A tryptophan on one of the target's helices, with an arginine on a loop close by, marks the site where this 86-residue minibinder sits. The target is a dienelactone hydrolase from Pseudonocardiaceae, possibly one domain of it. All structures and binding effects here are predicted by computer, and none has been measured.

Target sequence: MLPHEMKFVVDVPESGTVTEHADFDLCQPDGAEGPLPAVIFVPGPITAQLPVRPRHWPMYQGYARLMAGRGVLGVVIDQPYHDVSQWPEMAESLVRIVESVRALDEVDADRIAVWAFSAGAMQIGRWLTDSPEWLRCLALTYPVLDIPYSIGPGRPVILTRVGRERPEWQATVDRFRAEAEAAGTAVRLIDVPDGQHGFDVLDPAEQSRRAVLEAADLVLRDLSPLTRFS

Starting binder: MDIDKIVEDYKKEQKNVPDVMVKAFKSYLEELEEIIKDYKENPSKISKEEFIEDVEKVYFIFVFVIGLDLDDAKMILKRFLRKLKE

Predicted starting complex, target first:
């Protein structure tokens, strides 16, 4: 079964209105007024031979609608990311796409989260080093982080780690956690001990559903406009 | 079977692929080999349906995570599954 045929592990109502743009789909909450914060989902690479782009996969549409059901914009980007070797070029395109999203009247340009999956996380290294004020958090789900970066203090990262990961990819995550600790960067870890890479479609279990929902809750918290500590 | 050759072909096709991706691909090929070997040697230990599911998960990973072209992923799968008849 191919990725675009797999069900998302979370049963998400088909709420919200999707608007297609050149480089992304925007999912708006029903009845929304004024500019809203946005979560921008960054897929990993996929062969050009697959006829359905990630923006149309049940998994990414599910993530976007999950966020829309919680009152924020869900954005699934579209890049010609067909193999990992393209990651530097894709990182440059991601900056342009994020600026396009931030320019929309529907979007609160100062409250953005970026949520990257797998080798999609190879595109976000610059934001680990020098995170703009508008970027409220980074969510990384089973990331592959074999790229150059350095970590500044104070950037919240939501990290979903799978227990059935390949040792080499797990090592990139372990290195990231050690470096973040040394830099004083807050990392909120969500473990999926029985999950594999792609657990959010491959492992339809309560553990998987809870991990997705917990990550979404943490992202929403970081997008909040008001805290007693701000 | 000829896992090293498959890995070398992957490296040639994928300029600047990180070493961690190459090693992960190799480990998935080794897992596929073990799944097939175990089923061939102990066919009563798991159902045919469970075996097919395990193989399909590796195929999914080849496409979704490793990023192989569909033709390459299918060819690798067919080559390994042929071992059931040997």
């Amino acid at each position: 079964m191919l990725p675009h045929e797999m069900k998302f592990v979370v049963d998400v109502p088909e709420s919200g209105t999707v608007t297609e743009h050149a480089d992304f789909d925007l999912c708006q909450p029903d009845g929304a007024e004024g500019p809203l914060p946005a979560v921008i989902f960054v897929p990993g690479p996929i062969t050009a031979q697959l006829p359905v782009r990630p923006r149309h996969w049940p998994m990414y549409q599910g993530y976007a609608r999950l966020m829309a059901g919680r009152g924020v914009l869900g954005v699934v980007i579209d890049q010609p990311y067909h193999d990992v070797s393209q990651w530097p070029e894709m990182a440059e395109s991601l900056v342009r796409i994020v600026e396009s999203v931030r320019a929309l009247d529907e979007v609160d340009a100062d409250r953005i989260a970026v949520w990257a999956f797998s080798a999609g996380a190879m595109q976000i290294g610059r934001w680990l080093t020098d995170s703009p004020e508008w970027l409220r958090c980074l969510a990384l789900t089973y990331p592959v982080l074999d790229i150059p970066y350095s970590i500044g203090p104070g950037r919240p990262v939501i990290l979903t780690r799978v227990g059935r990961e390949r040792p080499e990819w797990q090592a990139t995550v372990d290195r990231f956690r050690a470096e973040a600790e040394a830099a004083g960067t807050a990392v909120r870890l969500i473990d999926v001990p029985d999950g594999q890479h792609g657990f959010d479609v491959l492992d339809p279990a309560e553990q998987s559903r809870r991990a997705v929902l917990e990550a979404a809750d943490l992202v929403l918290r970081d997008l909040s406009p008001l805290t007693r500590f701000s | 079977m000829d896992i090293d050759k498959i890995v070398e072909d992957y490296k040639k096709e994928q300029k600047n692929v990180p070493d961690v991706m190459v090693k992960a691909f190799k480990s998935y090929l080794e897992e596929l080999e073990e799944i097939i070997k175990d089923y061939k040697e102990n066919p009563s230990k798991i159902s045919k349906e469970e075996f097919i599911e395990d193989v399909e998960k590796v195929y999914f990973i080849f496409v979704f995570v490793i990023g192989l072209d569909l033709d390459d992923a299918k060819m690798i799968l067919k080559r390994f599954l042929r071992k059931l008849k040997e």

The binder's second and third helices meet the target's W169 and R166. The third also covers the target's N-terminal residues, and the loop after it reaches the target's T47 and Q49. Each variant is made from the running best, initially the starting design, and compared with it.

With S to D at position 27, predicted binding is greatly reduced. The serine, on the second helix, only grazes the target's R166, and the variant has no reliable pose. An acid might seem to suit the arginine, but the target's E168 is also near and may repel it.

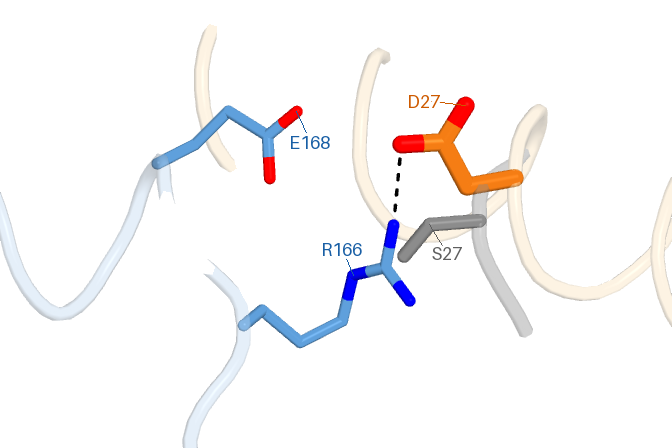
S to D at position 27 near the target's R166 and E168, with the old side chain gray, the new one orange and target residues blue. Throughout, dashed lines are the polar contacts of just the one model drawn; the text follows the consensus of the predictions, so the two can differ.

E to W at position 31, together with D to L at position 69, is predicted to bind far worse. Position 31 gives up a salt bridge with the target's R166 for a slight touch on Q196. Loop position 69 still lies against the target's Q49, but leucine cannot keep the side-chain hydrogen bond to T47. Either loss could contribute.

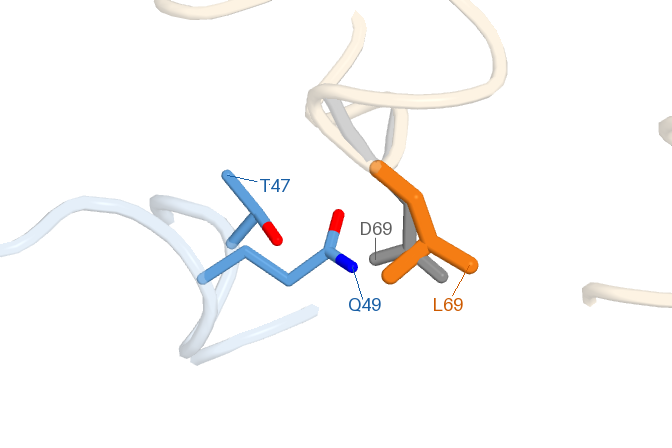
D to L at position 69, with the target's T47 and Q49.

P to E at position 18 weakens the modelled interaction. This loop proline rests on the target's V84 and D146. Glutamate puts a negative charge beside that aspartate, so repulsion is a likely cause.

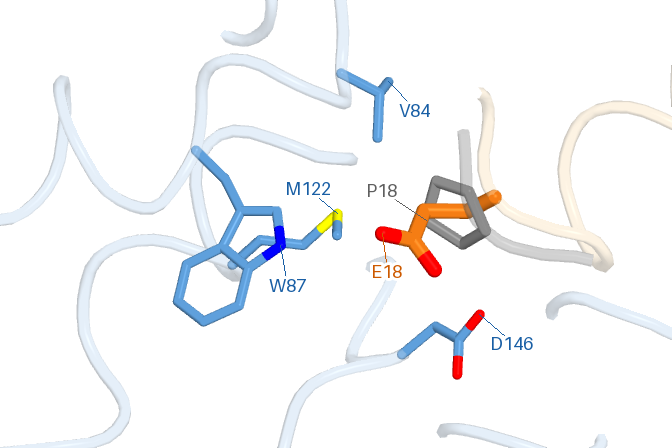
P to E at position 18, with the target's V84, W87, M122 and D146.

When E to N at position 31 is paired with F to I at position 60, the modelled interface deteriorates. The salt bridge to the target's R166 goes, although the binder's S27 gains a hydrogen bond there. On the third helix, F60 fills a nonpolar patch made of the target's L2, P3, M6, V201 and L202, which the smaller isoleucine hardly reaches. The two effects cannot be separated.

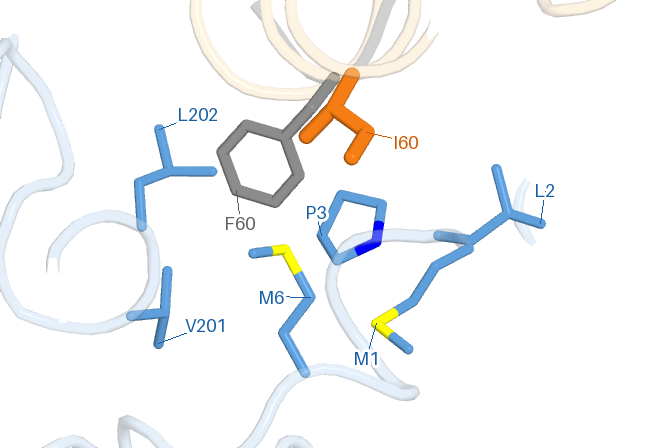
F to I at position 60, with the target's M1, L2, P3, M6, V201 and L202.

A to Y at position 24 plus Y to E at position 28 sharply reduces predicted binding. Both original residues lie against the target's R166 and W169. The new tyrosine contacts V84, D146 and W169, with a hydrogen bond to D146, and the glutamate pairs with R166. Yet the binder's F60 and V63 lose the target's L2, and its I66 loses W169, suggesting that the new contacts come with a shifted fit.

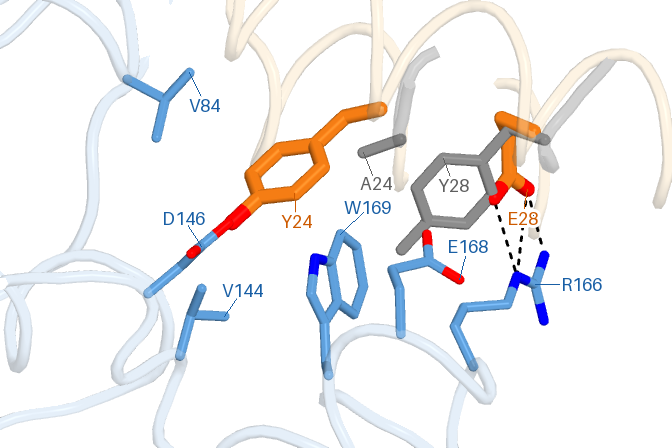
A to Y at position 24 and Y to E at position 28, the old binder laid onto the new pose, with the target's V84, V144, D146, R166, E168 and W169.

K to E at position 83 leaves predicted binding essentially unchanged. Neither side chain makes steady contact with the target from this spot on the fourth helix, which probably explains why reversing the charge matters so little.

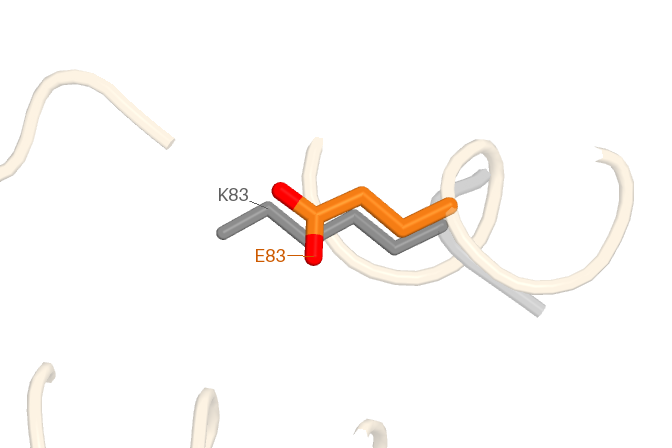
K to E at position 83, with no target residue close enough to draw.

The variant with Q to K at position 14 and L to E at position 68 is predicted to bind worse. Both sit in loops. Glutamine lies against the target's D83, whereas lysine only brushes it despite the opposite charge. Position 68 scarcely meets the target's T47 before or after, so the contacts explain little.

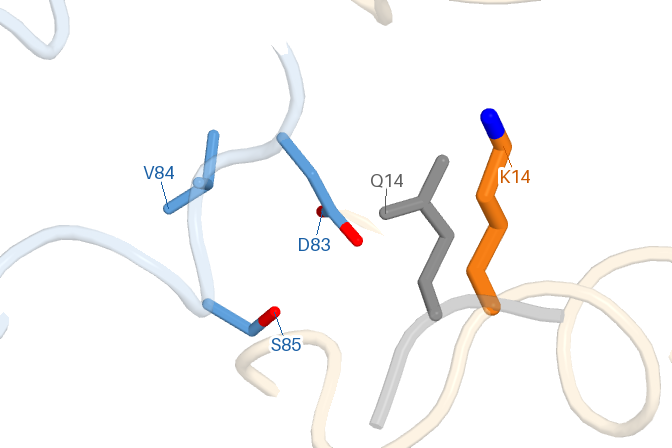
Q to K at position 14, with the target's D83, V84 and S85.

After F to N at position 64, the modelled interaction gets weaker. Asparagine still meets the target's P3 and W57, but its small polar side chain probably covers them less well than a ring. The binder's F60 and V63 lose the target's L2, and a new salt bridge from its K57 to the target's D203 does not compensate.

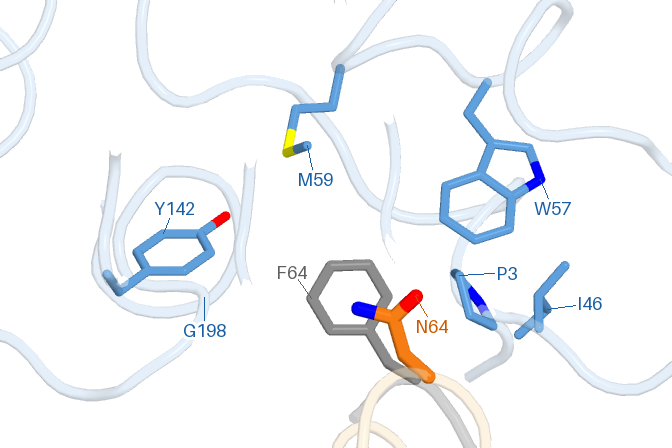
F to N at position 64, with the target's P3, I46, W57, M59, Y142 and G198.

Predicted binding is reduced by M to S at position 21 combined with Y to L at position 28. Serine barely reaches the target's V84 and W169, where methionine fitted, and leucine keeps R166 but loses W169. Both substitutions thin the cover over the tryptophan, a plausible shared cause.

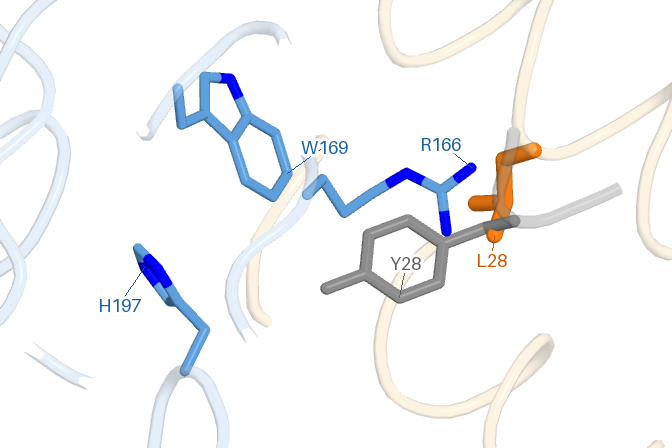
Y to L at position 28, with the target's R166, W169 and H197.

Y to H at position 28, on its own, is predicted to bind worse. Histidine hydrogen-bonds to the target's R166 but misses W169, and the binder's A24 loses touch with R166. The larger tyrosine ring seems to be worth more here than the added polar contact.

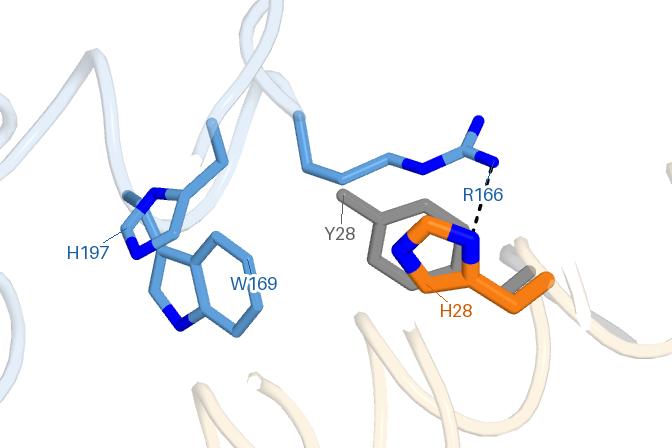
Y to H at position 28, with the target's R166, W169 and H197.

With S to K at position 27, the modelled interface deteriorates badly. The serine's light contact with the target's R166 gives way to no dependable pose at all. Since aspartate fares similarly, this spot may tolerate neither charge, or may simply lack room.

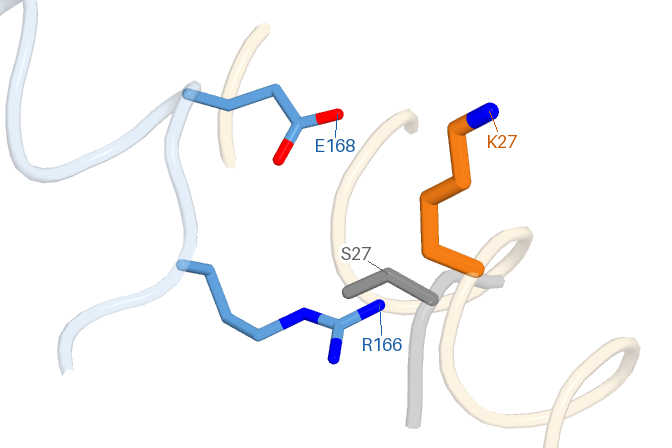
S to K at position 27, with the target's R166 and E168.

I to S at position 66 reduces predicted binding. The isoleucine, on the third helix, rests on the target's W169, while serine finds no steady partner. The binder's Y59 and F60 also lose the target's L2, and its V65 loses H197. The likely trouble is that a contact goes and nothing replaces it.

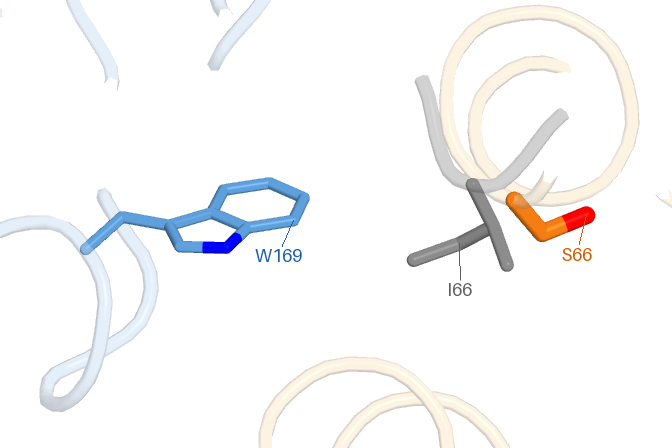
I to S at position 66, with the target's W169.

A to K at position 24 alongside F to Y at position 60 is predicted to bind much worse, and no trustworthy pose emerges. Lysine would bring bulk and positive charge next to the target's R166, and tyrosine a hydroxyl into the nonpolar patch around P3 and L202. Either could be responsible.

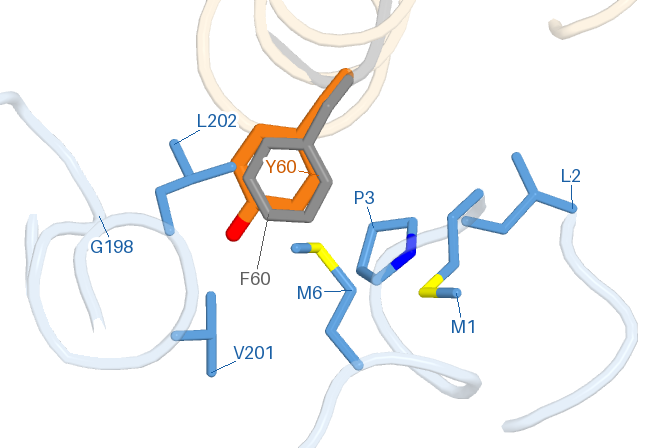
F to Y at position 60, with the target's M1, L2, P3, M6, G198, V201 and L202.

With I to D at position 66, predicted binding is improved. The position trades its contact with the target's W169 for a salt bridge to R166, which the binder's E31 relinquishes. The binder's A24 gains a backbone hydrogen bond to R166, its S27 a hydrogen bond to E168 and its F64 a contact with G198, while its Y28 leaves W169. Given the serine result, the charge pair probably matters more than removing the isoleucine. This variant becomes the running best, and later variants carry D66.

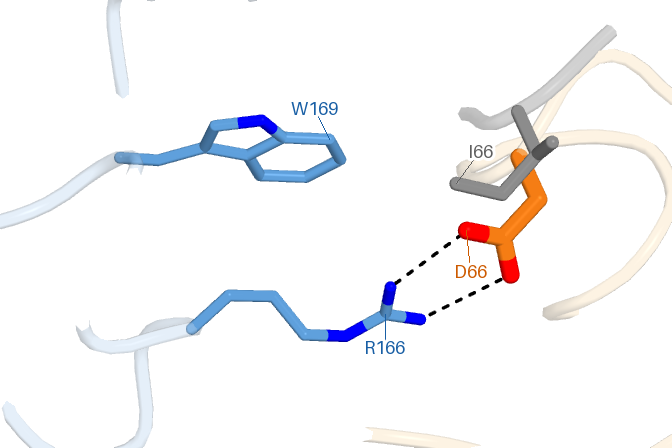
I to D at position 66, with the target's R166 and W169.

F to L at position 25 makes the modelled interaction far weaker, leaving the pose uncertain. The phenylalanine only skims the target's R166, so contacts do not account for this. It may support the binder's own fold.

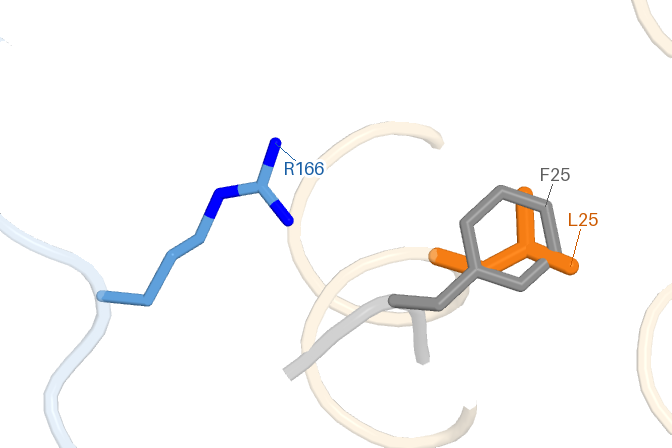
F to L at position 25, the variant laid onto the earlier design's pose, with the target's R166.

Predicted binding stays about the same with V to I at position 63. The contact moves from the target's L2 to P3. The binder's F64 picks up Y142 and H197 while its F60 loses L2, so gains and losses may cancel. The running best keeps valine.

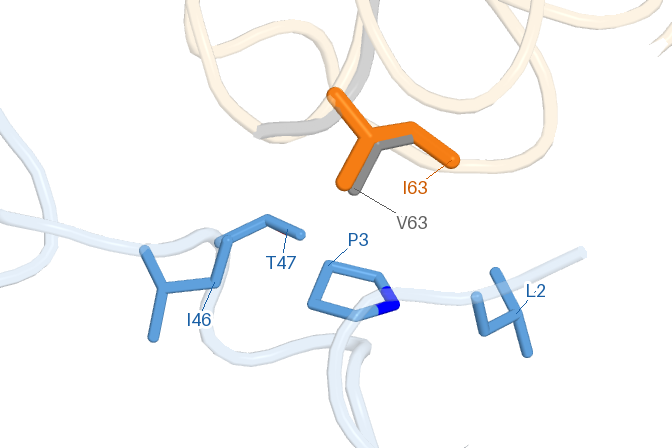
V to I at position 63, with the target's L2, P3, I46 and T47.

S to E at position 27 with F to L at position 64 greatly reduces predicted binding. Glutamate touches the target's P167, but replaces the hydrogen bond to E168 with a like charge beside it. Leucine keeps the target's P3 and W57 and loses G198. The result fits the earlier charged substitutions at 27, though leucine may share the blame.

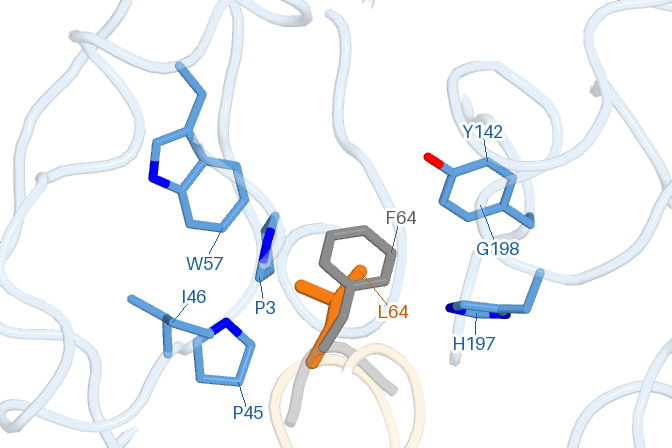
F to L at position 64, with the target's P3, P45, I46, W57, Y142, H197 and G198.

With M to F at position 21 and F to Y at position 64, the modelled interface improves. Phenylalanine keeps the target's V84 and W169 and extends to A119, M122 and V144, apparently filling a nonpolar pocket more fully. Tyrosine stays on the target's P3 and W57, loses G198 and adds a hydrogen bond to Y142. Neither is tested alone, so the credit goes to the pair, and both are kept.

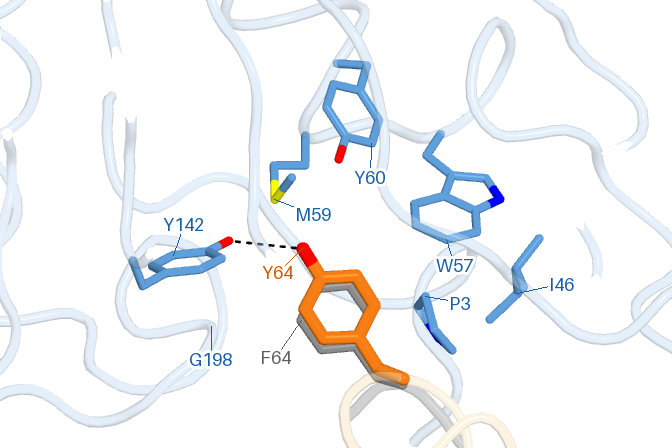
F to Y at position 64, with the target's P3, I46, W57, M59, Y60, Y142 and G198.

This last variant is the best overall. It carries F21, Y64 and D66, and is predicted to bind far better than the starting design, with a confidently modelled interface.

Final binder: MDIDKIVEDYKKEQKNVPDVFVKAFKSYLEELEEIIKDYKENPSKISKEEFIEDVEKVYFIFVYVDGLDLDDAKMILKRFLRKLKE

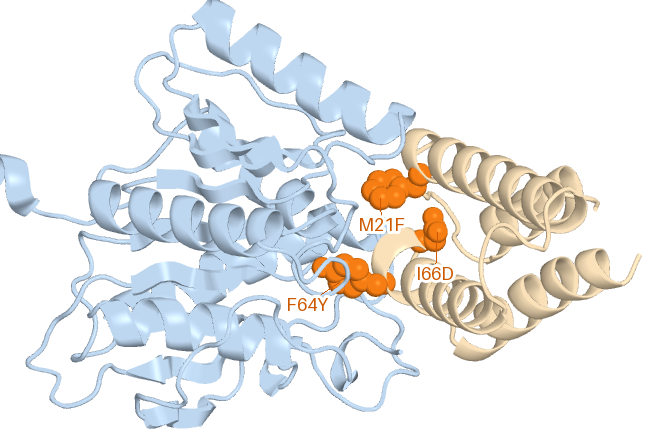
The final complex, with the target pale blue, the binder pale orange and the side chains that differ from the start as orange spheres.

For this target, the predictions favor an aspartate at binder position 66 to pair with the target's R166, and aromatic side chains on the surrounding surfaces. These are phenylalanine at 21 in the pocket beside W169, tyrosine at 28 against R166, phenylalanine at 60 on the patch around P3 and L202, and tyrosine at 64 between W57 and Y142. The choices at 21, 60 and 64 rest largely on paired substitutions, as do keeping a small alanine at 24 and an aspartate at 69 to hydrogen-bond with the target's T47.

The predictions also favor keeping serine at 27, and phenylalanine at 25 despite its slight contact. They disfavor either charge at 27, an acid at 18 beside the target's D146, and smaller replacements for the rings at 28, 60 and 64. A new hydrogen bond or salt bridge is no guarantee of a better modelled interface, so it should be weighed against the packing lost around it.